Side-chain swaps in a minibinder against a Microvirga extensin family protein

The target was an extensin family protein from Microvirga, possibly a single domain of it.

Target sequence: MCLTALKAAGFDIETAEQPPSSDDRCRIEAPVRLRAVPVPSRQGSSVRLTDEPILACRFADQLGHWMGDLVAPLVAGIKDTELKAVRTGPGFECRNRNGATTGKLSSHAEGLAIDISGFEFANGVTLRVRPDAGAAPDPALAALRTAACGWFTTILGPGSDEAHGDHLHVDIERHGSSDRYRICQ

Starting binder sequence: NKELKKALKKLLKEYKEELKKIPPQSVKAIIEALKYAKSPKELKERFKRVLKRFLKIYKNEKFYKKR

Folding the sequences together gives this model.
Amino acid sequence: MCLTALKAAGFDIETAEQPPSSDDRCRIEAPVRLRAVPVPSRQGSSVRLTDEPILACRFADQLGHWMGDLVAPLVAGIKDTELKAVRTGPGFECRNRNGATTGKLSSHAEGLAIDISGFEFANGVTLRVRPDAGAAPDPALAALRTAACGWFTTILGPGSDEAHGDHLHVDIERHGSSDRYRICQ
Amino acid sequence: NKELKKALKKLLKEYKEELKKIPPQSVKAIIEALKYAKSPKELKERFKRVLKRFLKIYKNEKFYKKR
Repeated sequence: MCLTALKAAGFDIETAEQPPSSDDRCRIEAPVRLRAVPVPSRQGSSVRLTDEPILACRFADQLGHWMGDLVAPLVAGIKDTELKAVRTGPGFECRNRNGATTGKLSSHAEGLAIDISGFEFANGVTLRVRPDAGAAPDPALAALRTAACGWFTTILGPGSDEAHGDHLHVDIERHGSSDRYRICQ
Repeated sequence: NKELKKALKKLLKEYKEELKKIPPQSVKAIIEALKYAKSPKELKERFKRVLKRFLKIYKNEKFYKKR
């Protein structure tokens, strides 16, 4: 039902095979490949995800609507140009958190997380998440990080720790016993 | 922009009961998402769309209910 609803909503999305893994914990519920999402506030517009990530369908739903309903119109307003693509990582990655060799599994290992490194606009400008040395923070990035809080359960990025200096990480991992708890850094 | 602030204030009053169903952090996210709307019509359309998504995210929250 998730995939059918997203296709009907105009997502460029398809079923994906479960990625191979040597760790039984690295399994994705209803795996999908997400290629692009519509921007409902601008008829005919879509936003491409550059790595065409493999995700759990329920995360693709939440991520894609965030990109189309919130991100695209917000940055289009700030930059006075259309958002054409979001530079993402691959989504699924079978690994522990922060490169550890033992311990808790990364949310990427269940397809519940994505890393975002930049934004590509119709006028050819690219906005990178990594801060330029000595530059003031871009107001579009600040607005996006504020707007992501409450949409996702975890938001990390430059300034959170050294592992997140060049990208935003968002996920829907549950923190404790509630879907309402949020980590926004 | 005074016109947009007035439109937002009106929407916050109109949807007061729906906004009570989501955490204050999510209300802040809606307001932030709308700062750059270019007209009251656009602001209203985006407000309703984003609020509907937040209501879906927090629908049937049962994790903190006591037994």

All structures and binding effects described here were computed, not measured.

The first variant, F63Q in the binder's third helix, left the modelled likelihood of binding unchanged. Phe63 had only grazed target Arg174, and glutamine only grazed target Arg180, suggesting a peripheral position. The starting design remained the current lead.

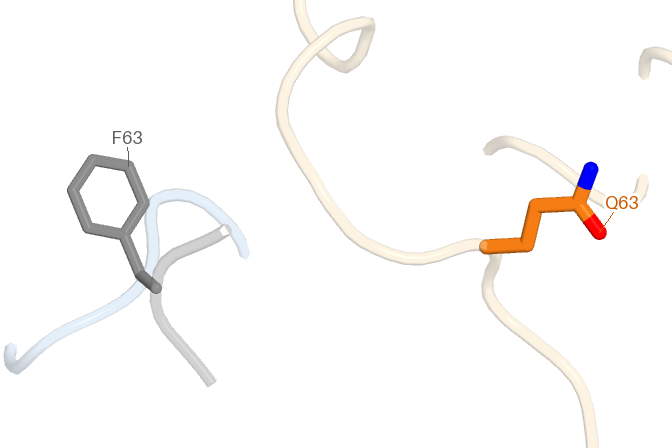
F63Q, with the old binder laid onto the new pose and no target residue near enough to draw; close-ups show old side chains in gray, new ones in orange and target residues in blue. Throughout, dashed lines are the polar contacts of just the one model drawn; a bond that most other predictions lack is treated as absent in the text.

R46S, also in the third helix, was about as likely to bind as the current lead, by the model. Arg46 had rested against target Pro73, whereas the short serine just brushed target Ser41. That packing appeared dispensable here, and the swap was not kept.

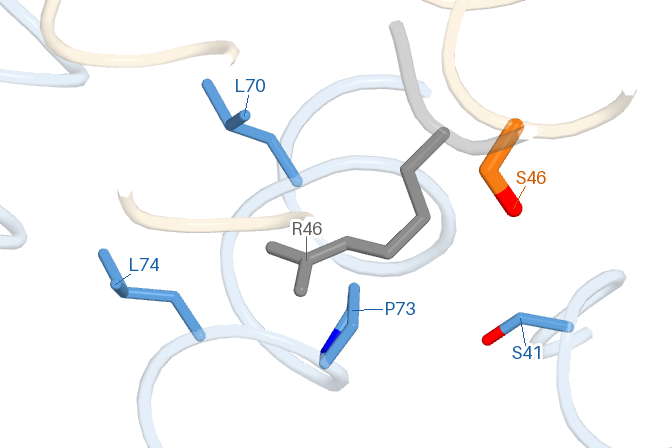
R46S with target Ser41, Leu70, Pro73 and Leu74.

Y36I, in the loop after the second helix, made predicted binding less likely. Tyr36 had covered target Leu74, Gly77 and Ile78; isoleucine met Pro73, Leu74 and Gly77 but lost Ile78. Binder Arg53 also traded its salt bridge from target Asp61 to Asp69. The broad ring probably spanned this nonpolar patch better, and tyrosine stayed.

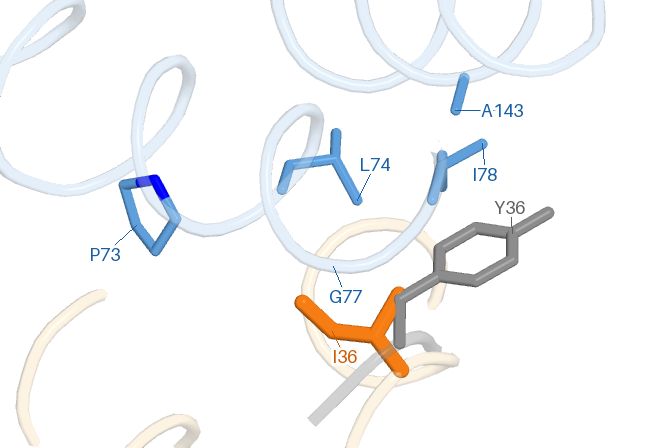
Y36I with target Pro73, Leu74, Gly77, Ile78 and Ala143.

The model found K56R/E61I, both in the third helix, neither more nor less likely to bind. Arginine did not maintain the salt bridge from binder Lys56 to target Asp61, while binder Ile61 gained packing against target Asp179. These changes may have cancelled or both been minor; neither was kept.

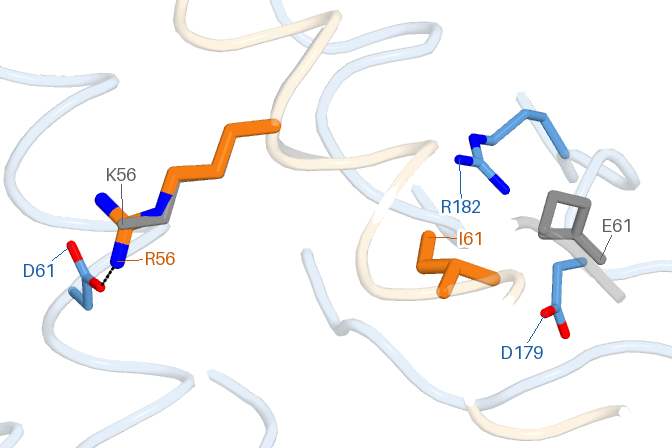
K56R/E61I with target Asp61, Asp179 and Arg182, the old binder laid onto the new pose.

R49Y/K56R, in the same helix, was less likely to bind, by the model, and was dropped. Binder Arg49 had lain against target Pro40 and Asp69, but the variant could not be placed reliably, so its contacts were unknown. Since K56R had been tolerated in another pair, losing the positive charge near Asp69 was a plausible but unproven cause.

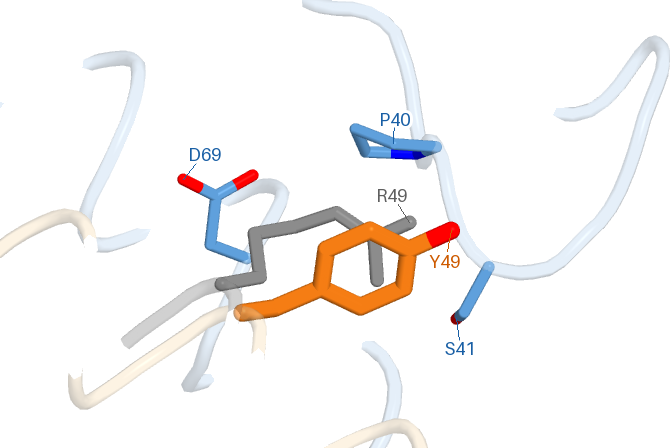
R49Y with target Pro40, Ser41 and Asp69.

With I22D, in the loop after the first helix, the computed likelihood of binding fell, so isoleucine stayed. Both side chains only skimmed target Arg180. Binder Tyr64 left target Ser178, but it had also done so in neutral variants, so the contacts did not explain the result.

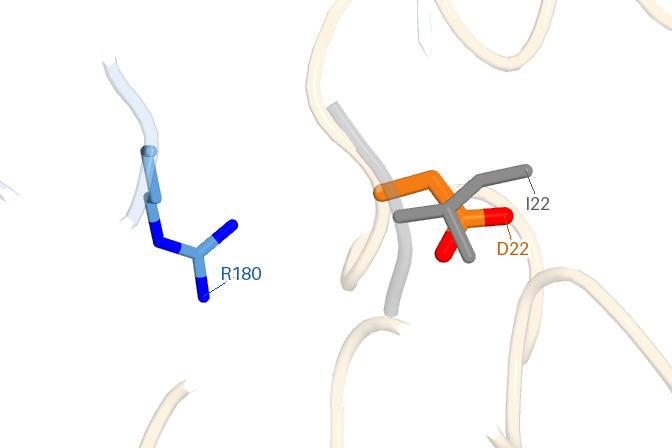
I22D with target Arg180.

P23R/E32W, in that loop and the second helix, made no difference to predicted binding and was set aside. Binder Trp32 packed against target Ala143 and Thr146, which glutamate had scarcely reached. Binder Arg23 hydrogen-bonded to the backbone of target Arg180, but its charge lay near both Arg180 and Arg182, where repulsion may have offset any gain.

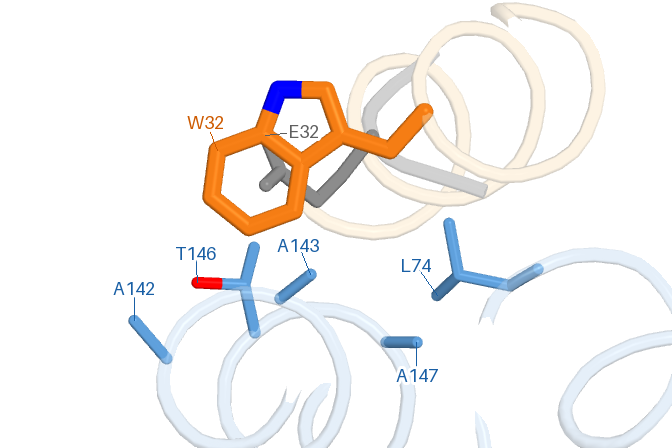
E32W with target Leu74, Ala142, Ala143, Thr146 and Ala147.

For K28L/E32R, both in the second helix, the modelled chance of binding held level. Binder Lys28 had only faint contact with target Thr146, and leucine found no steady partner. Binder Arg32 merely grazed target Leu74, a nonpolar residue with little to offer a charge. The starting design was still the current lead.

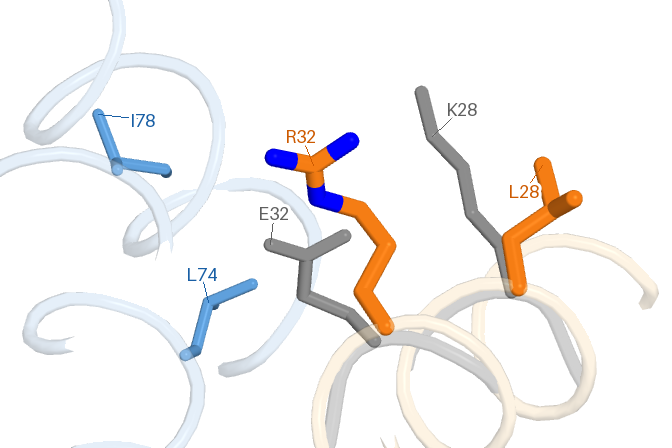
K28L/E32R with target Leu74 and Ile78, the old binder laid onto the new pose.

Q25E/E32I, in the same helix, was more likely to bind, by the model, and became the current lead. Binder Ile32 settled against target Leu74, Ala143, Thr146 and Ala147, a largely nonpolar surface that glutamate had hardly used. Binder Glu25 kept glutamine's contact with target Cys149 and also reached the oppositely charged Arg182. Either swap, or both, could have supplied the gain.

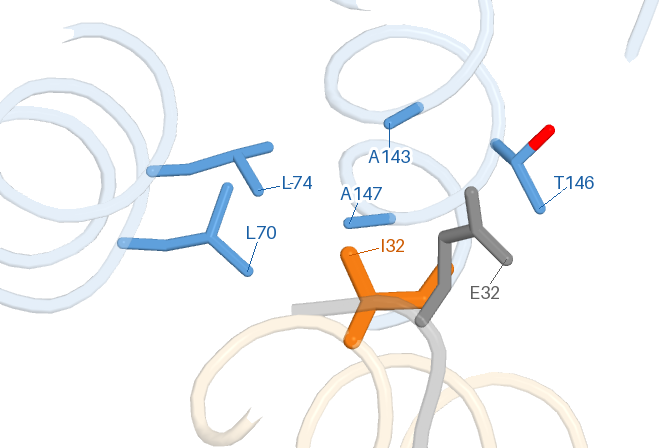
E32I with target Leu70, Leu74, Ala143, Thr146 and Ala147.

F54Y/E61L, in the third helix, lowered the predicted likelihood of binding and was rejected. Binder Tyr54 kept phenylalanine's packing against target Gly150 and Trp151 and added a hydrogen bond to the backbone of target Ala147. Binder Leu61 lost glutamate's marginal contacts with target Ser178 and Arg180. Burying a hydroxyl may have cost more than the bond returned, although the swaps were not separated.

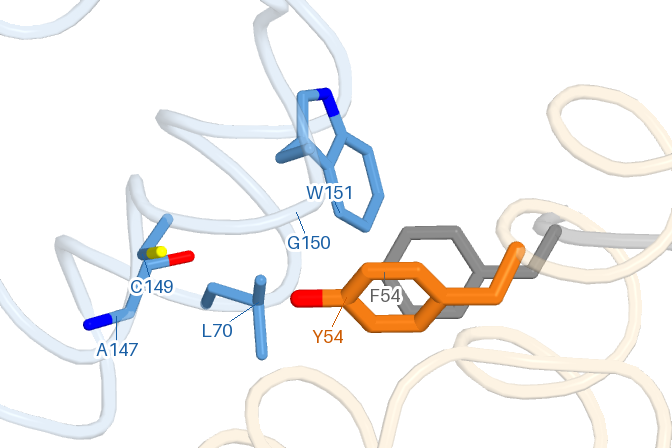
F54Y with target Leu70, Ala147, Cys149, Gly150 and Trp151.

R49K left the design far less likely to bind, by the model. Lysine preserved the salt bridge that binder Arg49 made with target Asp69 in the current lead, but lost the packing against target Pro40. Arginine's longer reach and flat guanidinium group apparently mattered beyond charge, though this small contact change hardly explained so large a drop. Arginine was retained.

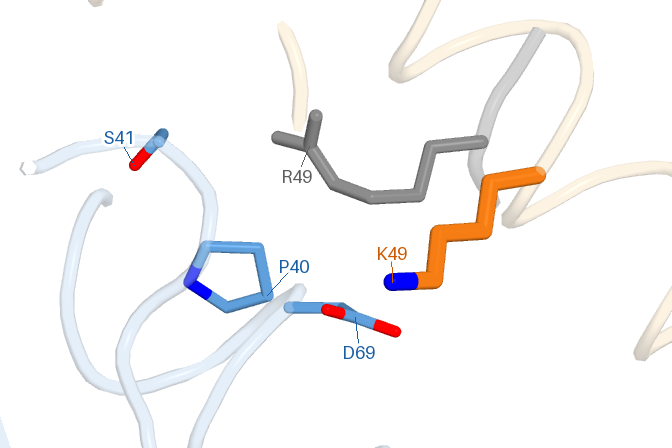
R49K with target Pro40, Ser41 and Asp69.

Modelled binding became less likely with E25D. Shorter by one methylene, aspartate still met target Cys149 but no longer reached target Arg182. The acid at this second-helix position therefore seemed to need glutamate's length, and binder Glu25 stayed.

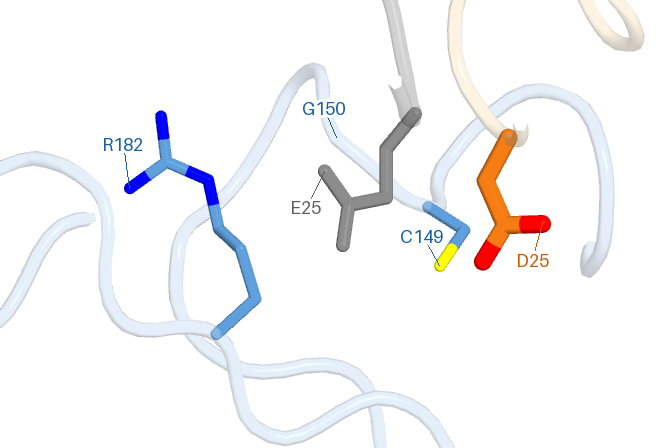
E25D with target Cys149, Gly150 and Arg182.

The model rated R46L less likely to bind than the current lead, and it was discarded. Leucine packed against target Pro73, which arginine now only brushed, but binder Arg49 lost its salt bridge to target Asp69. Because serine had been tolerated in the starting design, disturbance of this neighbouring pair was a likelier cause than a strict need for arginine.

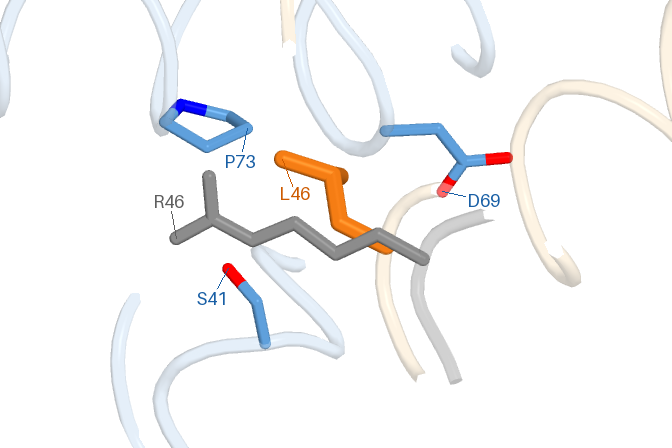
R46L with target Ser41, Asp69 and Pro73.

V50N, in the third helix, made binding far more likely, by the model, and joined Q25E/E32I in the current lead. Valine had packed against target Trp151, whereas asparagine only lightly touched Trp151 and Asp69. Elsewhere, binder Ser26 gained packing against target Gly150, binder Arg46 a hydrogen bond to the backbone of target Asp69, and binder Arg53 one to target Gln62. Binder Ile57 left Gln62, and binder Tyr58 lost its bond to the Gly150 backbone. The benefit may thus have come from a resettling of the interface, since asparagine's own contacts did not account for it.

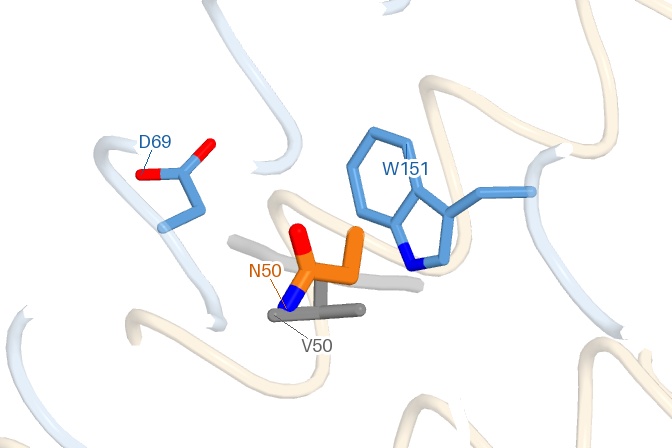
V50N with target Asp69 and Trp151.

K28R/K65Y, in the second helix and the C-terminal tail, reduced the computed chance of binding and was not kept. Arginine loosened the packing that binder Lys28 now made against target Thr146. Binder Tyr65 lay against target Arg180, whereas lysine had skimmed target Arg174. Binder Arg53 also lost its hydrogen bond to target Gln62, and either weakened contact could have contributed.

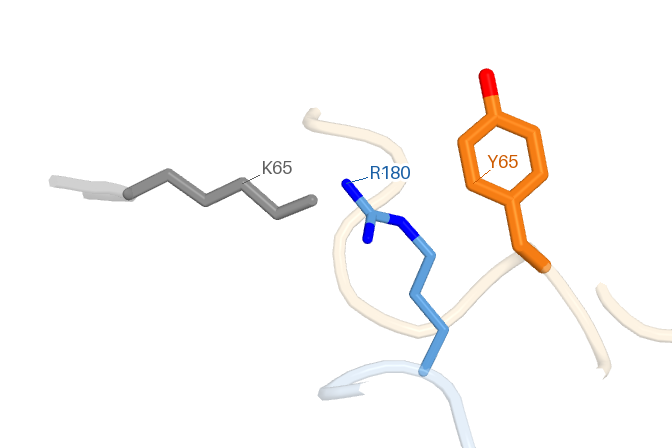
K65Y with target Arg180, the old binder laid onto the new pose.

P23S/F54L was as likely to bind as the current lead, by the model. Serine gave up proline's packing against target Arg180, and leucine held target Trp151 but not Gly150. New salt bridges, from binder Arg53 and Lys56 to target Asp69 and Asp61 respectively, may have compensated for these and other losses. Neither swap was carried forward.

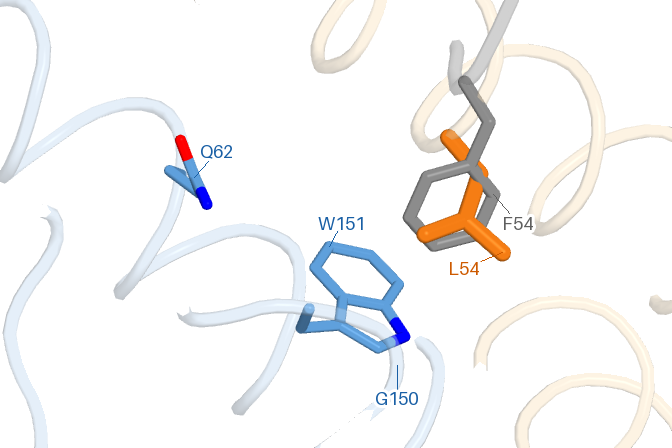
F54L with target Gln62, Gly150 and Trp151.

N60E/K65Y, in the third helix and the tail, did not shift the predicted likelihood of binding and was not adopted. Neither new residue held a steady target contact, and the old ones had offered little. Tolerance of tyrosine here suggested, without proof, that K28R had been the costly half of the earlier pair.

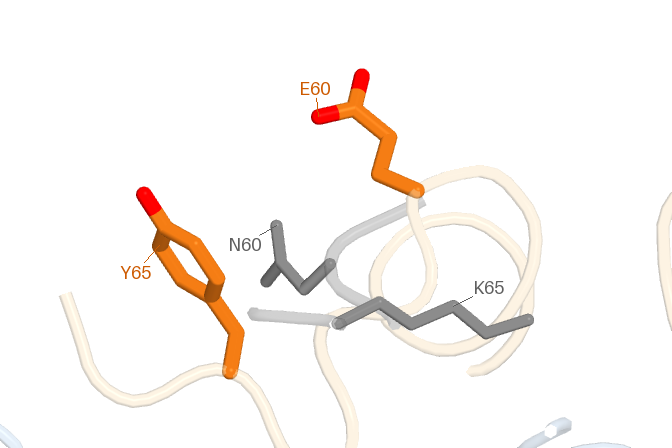
N60E/K65Y, with the old binder laid onto the new pose and no target residue near enough to draw.

The best design overall carried Q25E/E32I/V50N. By the model, it was far more likely to bind than the starting design, and its interface was predicted with confidence.

Final binder sequence: NKELKKALKKLLKEYKEELKKIPPESVKAIIIALKYAKSPKELKERFKRNLKRFLKIYKNEKFYKKR

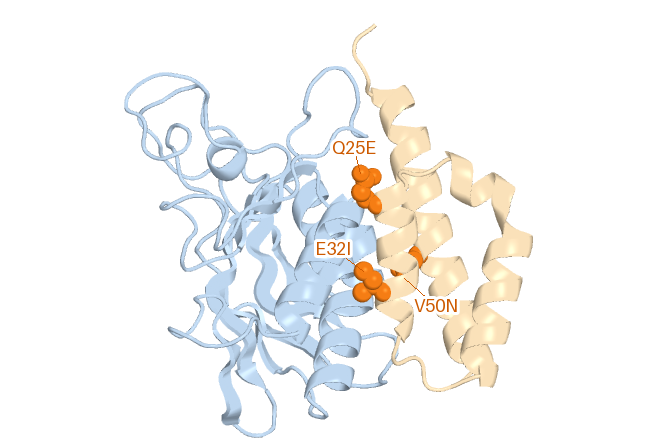
The whole final complex, with the target in pale blue, the binder in pale orange and the Q25E/E32I/V50N side chains as orange spheres.

The predictions favored nonpolar cover for the target's helices: binder Ile32 against target Leu74, Thr146 and Ala147, binder Tyr36 across target Leu74, Gly77 and Ile78, and binder Phe54 against target Gly150 and Trp151. Around these they favored long charged side chains, with binder Arg49 at target Asp69 and binder Glu25 at target Arg182, although Glu25 and Ile32 were introduced only together. Asparagine was strongly preferred to valine at binder position 50. Binder Arg53, bonded to target Asp61, Gln62 and His65, and binder Tyr58, bonded to target Arg182, also carried the interface but were never varied.

In the binder, the predictions argued most strongly against replacing Arg49, even with lysine. They also disfavored aspartate at 22 or 25, isoleucine at 36, leucine at 46, and the pairs F54Y/E61L and K28R/K65Y.